Q: What is the starting design, and how does it sit on its target?

A: The target is the catalytic subunit of an animal molybdopterin synthase, and the design is a 66-residue minibinder.

Target: MSSLEISSSCFNQETKLPLSLPLVEGSTFEPPGKDMNEVEEKSKDIIKFTSEKLSVDEVSQLVISPLCGAISLFVGTTRNNFEGKKVISLEYEAYLPMAENEIRKICSDMRQKWPVRHIAVFHRLGLVPVTEASVIIAVSSAHRAASLEAVSYAIDALKARVPIWKKEIYEESSSSWKRNKECFWATSD

Starting binder: QEFLRLLMAALKSKDPKIKKMAKYFQKLFDNFFGGDDDDEDDEIKEKQMEEFLQFFKRMLKKLKNQ

The binder's second and third helices cover a largely hydrophobic patch around target Tyr95, Met98 and Trp165, with target Glu91 and Glu93 at its edge. All structures and outcomes here are computed, and none is confirmed by experiment. Each mutant is compared with the parent, the best design so far.

Q: Binder Met59 packs against target Trp165. Is p.Met59Tyr predicted to be tolerated without loss of affinity?

A: No, predicted affinity falls sharply, and no reliable pose emerges. A rigid ring may not fit where flexible methionine does.

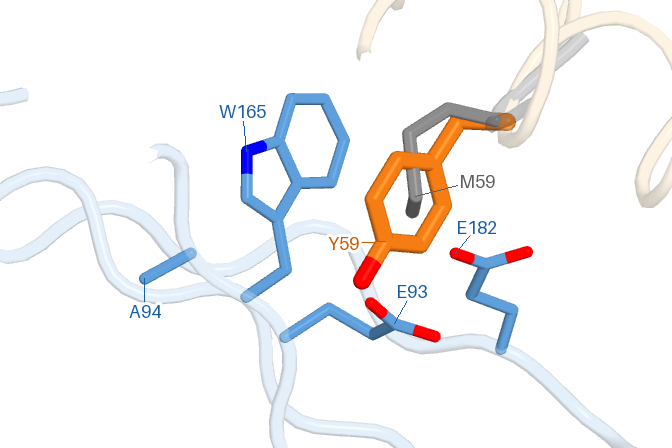
Binder p.Met59Tyr overlaid on the parent's pose near target Glu93 and Trp165, with the old side chain gray, the new one orange and target residues blue. These views use one predicted model apiece and draw its polar contacts as dashes; only those that persist from model to model count as bonds in the text.

Q: Binder Phe32 rests on target Pro97, Met98 and Asn101. Is it correct that p.Phe32Val outperforms the parent in the predictions?

A: Incorrect; it underperforms badly and cannot be placed with confidence. Valine is probably too short to cover that stretch of target helix.

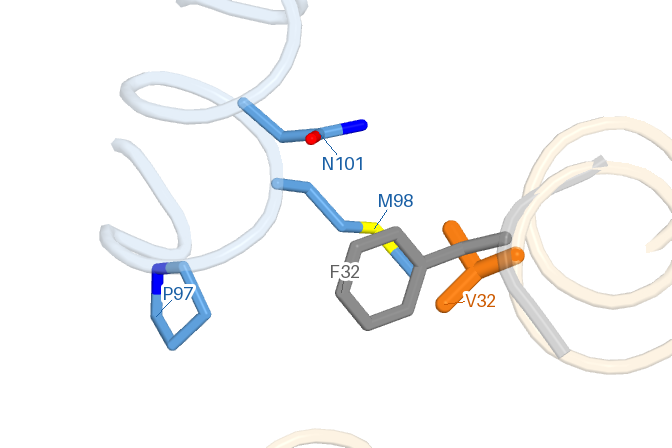
Binder p.Phe32Val overlaid near target Pro97, Met98 and Asn101.

Q: Binder Phe29 grazes target Met98, and binder Arg58 grazes target Glu93. Does p.Phe29Met with p.Arg58Trp weaken predicted binding?

A: Yes, greatly, leaving the pose uncertain. Such light contacts do not explain the loss, and either substitution could be responsible.

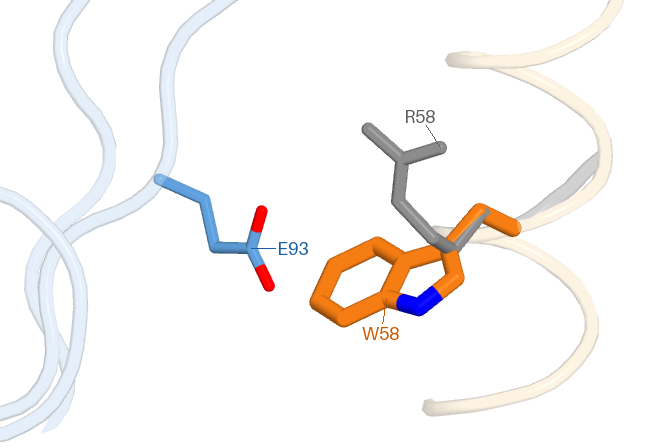
Binder p.Arg58Trp overlaid near target Glu93.

Q: Binder Phe52 packs against target Tyr95 and Met98, and binder Met59 against target Trp165. Would p.Phe52Met with p.Met59Asn make modelled binding worse or better?

A: Much worse, with no dependable pose. Losing a ring and a long nonpolar chain together plausibly thins the hydrophobic contact.

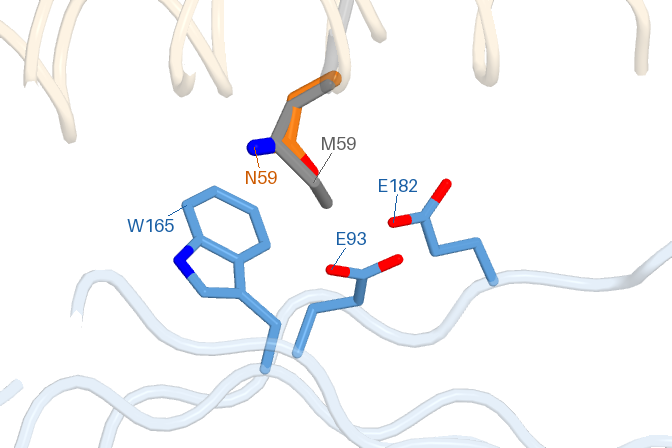
Binder p.Met59Asn overlaid near target Glu93, Trp165 and Glu182.

Q: Binder Tyr24 lies against target Trp165 and Ala186, while binder Phe29 skims target Met98. Is p.Tyr24Val with p.Phe29Tyr expected to preserve affinity?

A: No, predicted affinity drops. Val24 keeps Trp165 but loses Ala186, and Tyr29 still only skims Met98. Valine may offer too little reach, though the two effects cannot be separated.

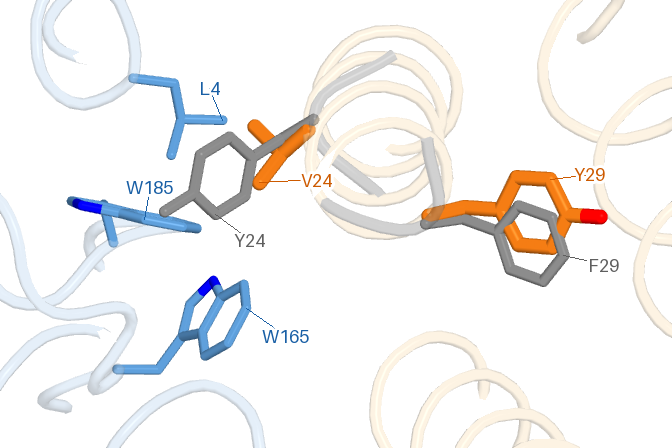
Binder p.Tyr24Val and p.Phe29Tyr, with the parent overlaid on the new pose, near target Trp165 and Trp185.

Q: Binder Phe55 contacts target Ala94, Tyr95 and Trp165, and binder Arg58 brushes target Glu93. Is it correct that p.Phe55Pro with p.Arg58Val is predicted to beat the parent?

A: Incorrect; it falls far behind and finds no convincing pose. Proline removes a central ring and may disrupt the helix, but valine could contribute too.

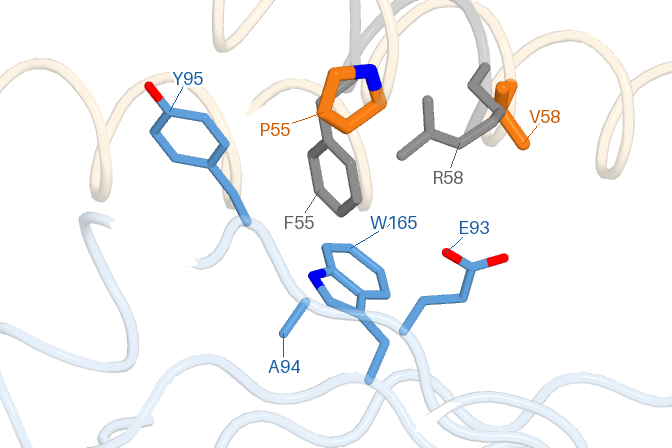
Binder p.Phe55Pro and p.Arg58Val overlaid near target Glu93, Ala94, Tyr95 and Trp165.

Q: Does p.Arg58Ala alone, removing that light touch on target Glu93, weaken predicted binding?

A: Yes, severely, and the pose becomes unreliable. The contacts do not account for this. Arginine's positive charge may matter near the target's glutamates, which would fit all three replacements of Arg58.

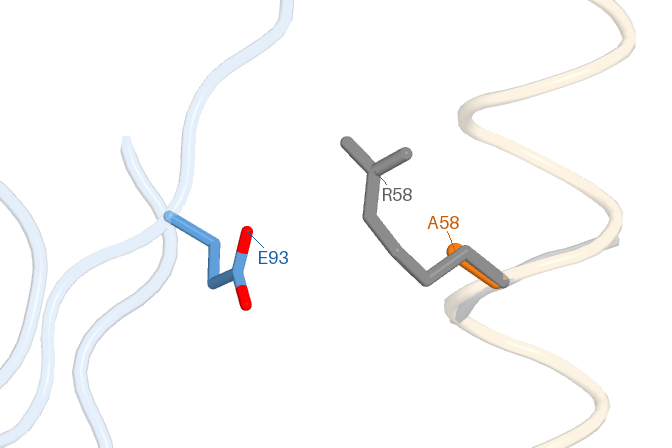
Binder p.Arg58Ala overlaid near target Glu93.

Q: Would p.Phe52Tyr, changing the binder ring that sits on target Tyr95 and Met98, make predicted binding worse or better?

A: Much better, and this mutant becomes the parent. Tyr52 keeps both partners. Elsewhere, binder Phe55 gains target Glu93, and binder Tyr24 loses target Ala186. The ring presumably preserves the packing while its hydroxyl suits a partly exposed edge, but no new hydrogen bond appears to explain so large a gain.

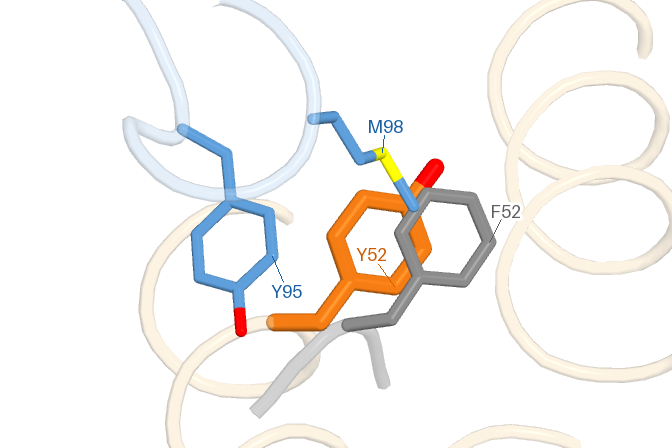
Binder p.Phe52Tyr beside target Tyr95 and Met98.

Q: In this parent, binder Phe29 grazes target Met98 and binder Leu63 has no consistent partner. Is p.Phe29Tyr with p.Leu63Arg tolerated in the predictions?

A: No, expected affinity plunges and the placement is uncertain. Target contacts offer no explanation; these hydrophobic residues may instead support the binder's own fold.

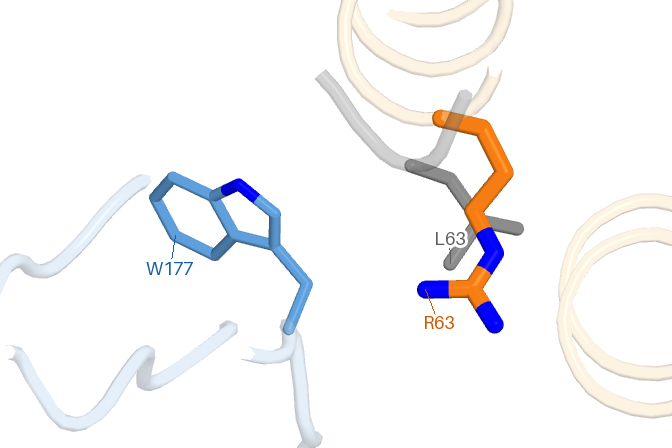
Binder p.Leu63Arg overlaid near target Trp177.

Q: Binder Phe32 covers target Pro97, Met98 and Asn101, and binder Lys62 forms salt bridges with target Glu91 and Glu93. Is it correct that p.Phe32His with p.Lys62Ile binds better in the model?

A: Incorrect; it does far worse, without a trustworthy pose. Histidine is smaller and more polar than phenylalanine, and isoleucine cannot form salt bridges, so either could be costly.

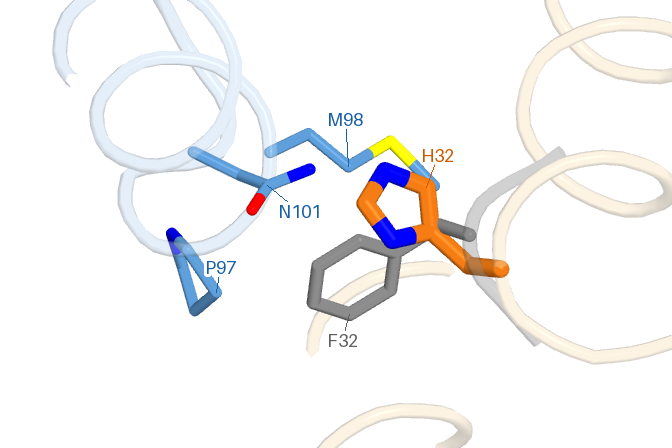
Binder p.Phe32His overlaid near target Pro97, Met98 and Asn101.

Q: Binder Gln1 has no steady target contact, while binder Tyr24 now packs against target Pro163, Trp165 and Trp185. Does p.Gln1Ser with p.Tyr24Gln weaken predicted binding?

A: No, it strengthens it, and both substitutions carry forward. Gln24 hydrogen-bonds to target Trp165 and Thr187, while Ser1 has no partner. Binder Leu28 also gains contact with Trp165 as binder Met21 loses it. Glutamine offers reach and polar groups that valine lacks, making it the likelier contributor, though it is not tested alone.

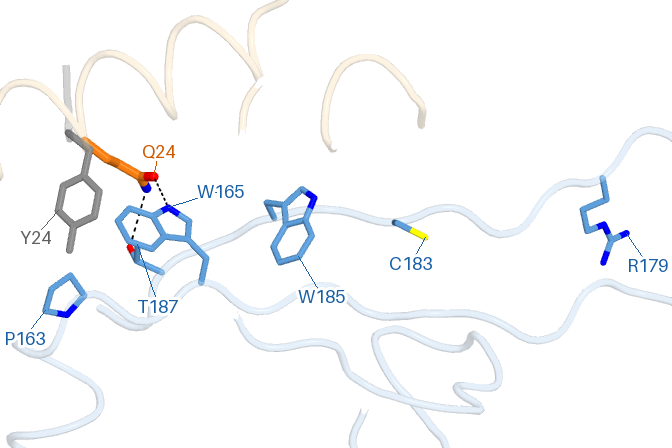
Binder p.Tyr24Gln near target Pro163, Trp165, Trp185 and Thr187.

Q: Binder Lys23 makes no lasting target contact. Would p.Lys23Arg make computed binding worse or better?

A: Neither, so the parent stays. Arg23 also finds no partner, and keeping the charge away from the interface presumably changes little.

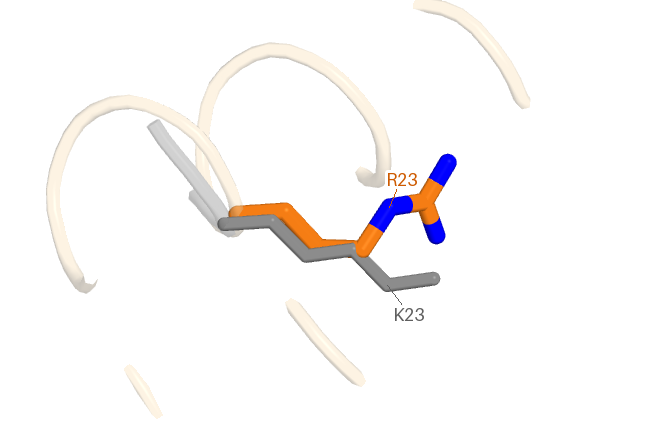
Binder p.Lys23Arg, with no target residue close enough to draw.

Q: Binder Leu28 packs against target Met98, Pro163 and Trp165, while binder Lys47 has no regular partner. Is p.Leu28Asn with p.Lys47Arg predicted to be tolerated?

A: Yes, predicted affinity even improves, and this becomes the parent. Asn28 keeps only Met98, and Arg47 has no steady contact. Binder Asn31 gains a hydrogen bond to target Glu102. Binder Met21 and Gln24 now pack against Trp165, although Gln24 loses its hydrogen bond there and binder Phe33 leaves Met98. The smaller residue may let the helix settle differently, but neither substitution is isolated.

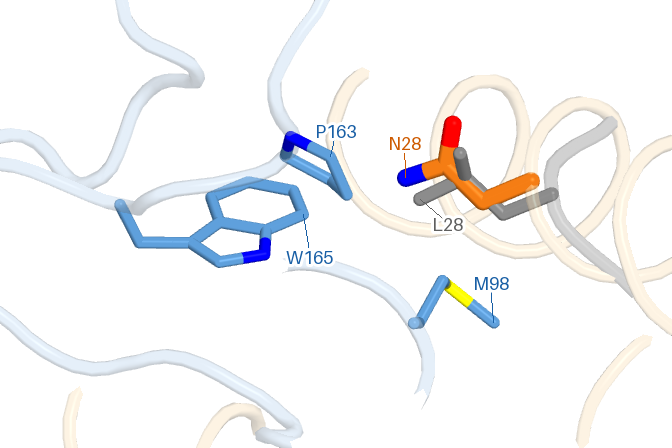
Binder p.Leu28Asn near target Met98, Pro163 and Trp165.

Q: Binder Phe29 brushes target Met98, and binder Phe55 sits against target Glu93, Ala94, Tyr95 and Trp165. Is it correct that p.Phe29Tyr with p.Phe55Arg outperforms the parent in modelled binding?

A: Incorrect; it underperforms heavily, with no clear pose. A charge probably suits this largely nonpolar spot poorly, yet every mutant carrying Tyr29 also loses ground, so the cause is ambiguous.

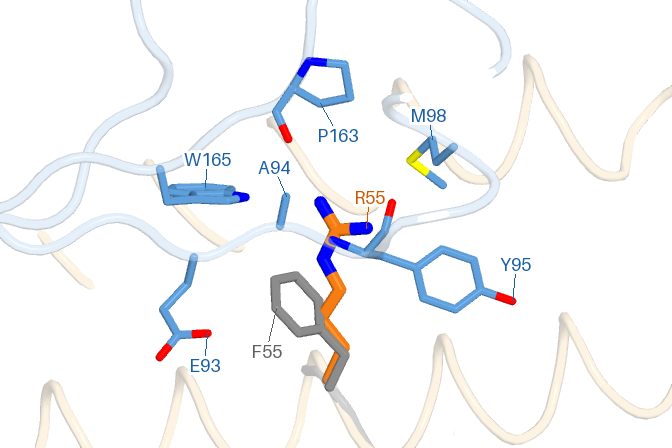
Binder p.Phe55Arg overlaid near target Glu93, Ala94, Tyr95 and Trp165.

Q: Binder Asn31 hydrogen-bonds to target Glu102. Does p.Asn31Lys weaken predicted binding?

A: No, it looks unaffected, and Asn31 stays. Lys31 packs against Glu102 and forms a salt bridge with it, while binder Gln66 trades a hydrogen bond to the target's Cys183 backbone for contact with target Lys167. One exposed polar interaction may be worth about as much as the other.

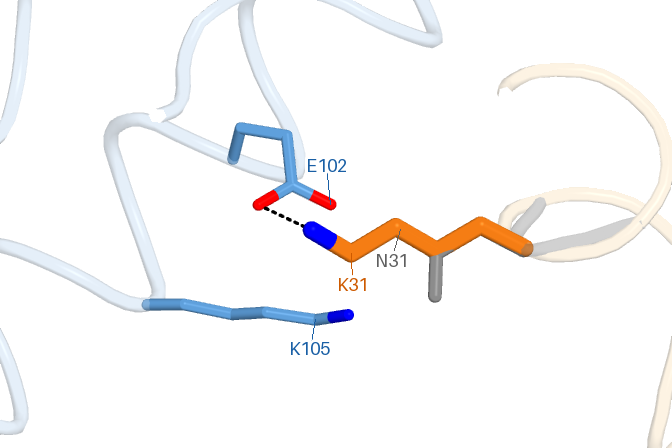
Binder p.Asn31Lys near target Glu102 and Lys105.

Q: Which design is best overall?

A: The one carrying p.Gln1Ser, p.Tyr24Gln, p.Leu28Asn, p.Lys47Arg and p.Phe52Tyr. It is predicted to bind far better than the start, with a confidently modelled interface.

Final binder: SEFLRLLMAALKSKDPKIKKMAKQFQKNFDNFFGGDDDDEDDEIKERQMEEYLQFFKRMLKKLKNQ

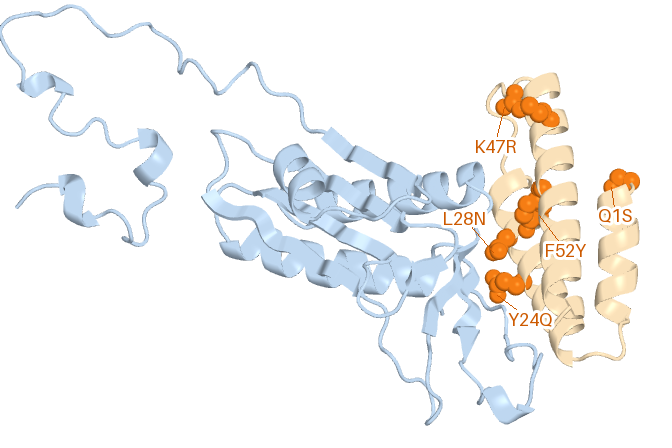
The final complex, with the target pale blue, the binder pale orange and side chains that differ from the start as orange spheres.

Q: What does this target want from a binder?

A: The predictions favor an aromatic core: binder Phe32 on target Pro97 and Met98, Tyr52 on target Tyr95 and Met98, and Phe55 between target Tyr95 and Trp165. Flexible, nonpolar Met59 suits target Trp165.

Around that core, they favor polar binder residues: Gln24 by target Trp165 and Thr187, Asn28 by target Met98, and asparagine or lysine at position 31 facing target Glu102. They also favor keeping binder Arg58 and Lys62 near the target's Glu91 and Glu93.

They disfavor shrinking Phe32, putting a ring at position 59 and removing Arg58. On evidence from paired substitutions only, they also argue against proline or a charge at position 55, and against replacing Phe29 or Leu63, however little those two touch the target.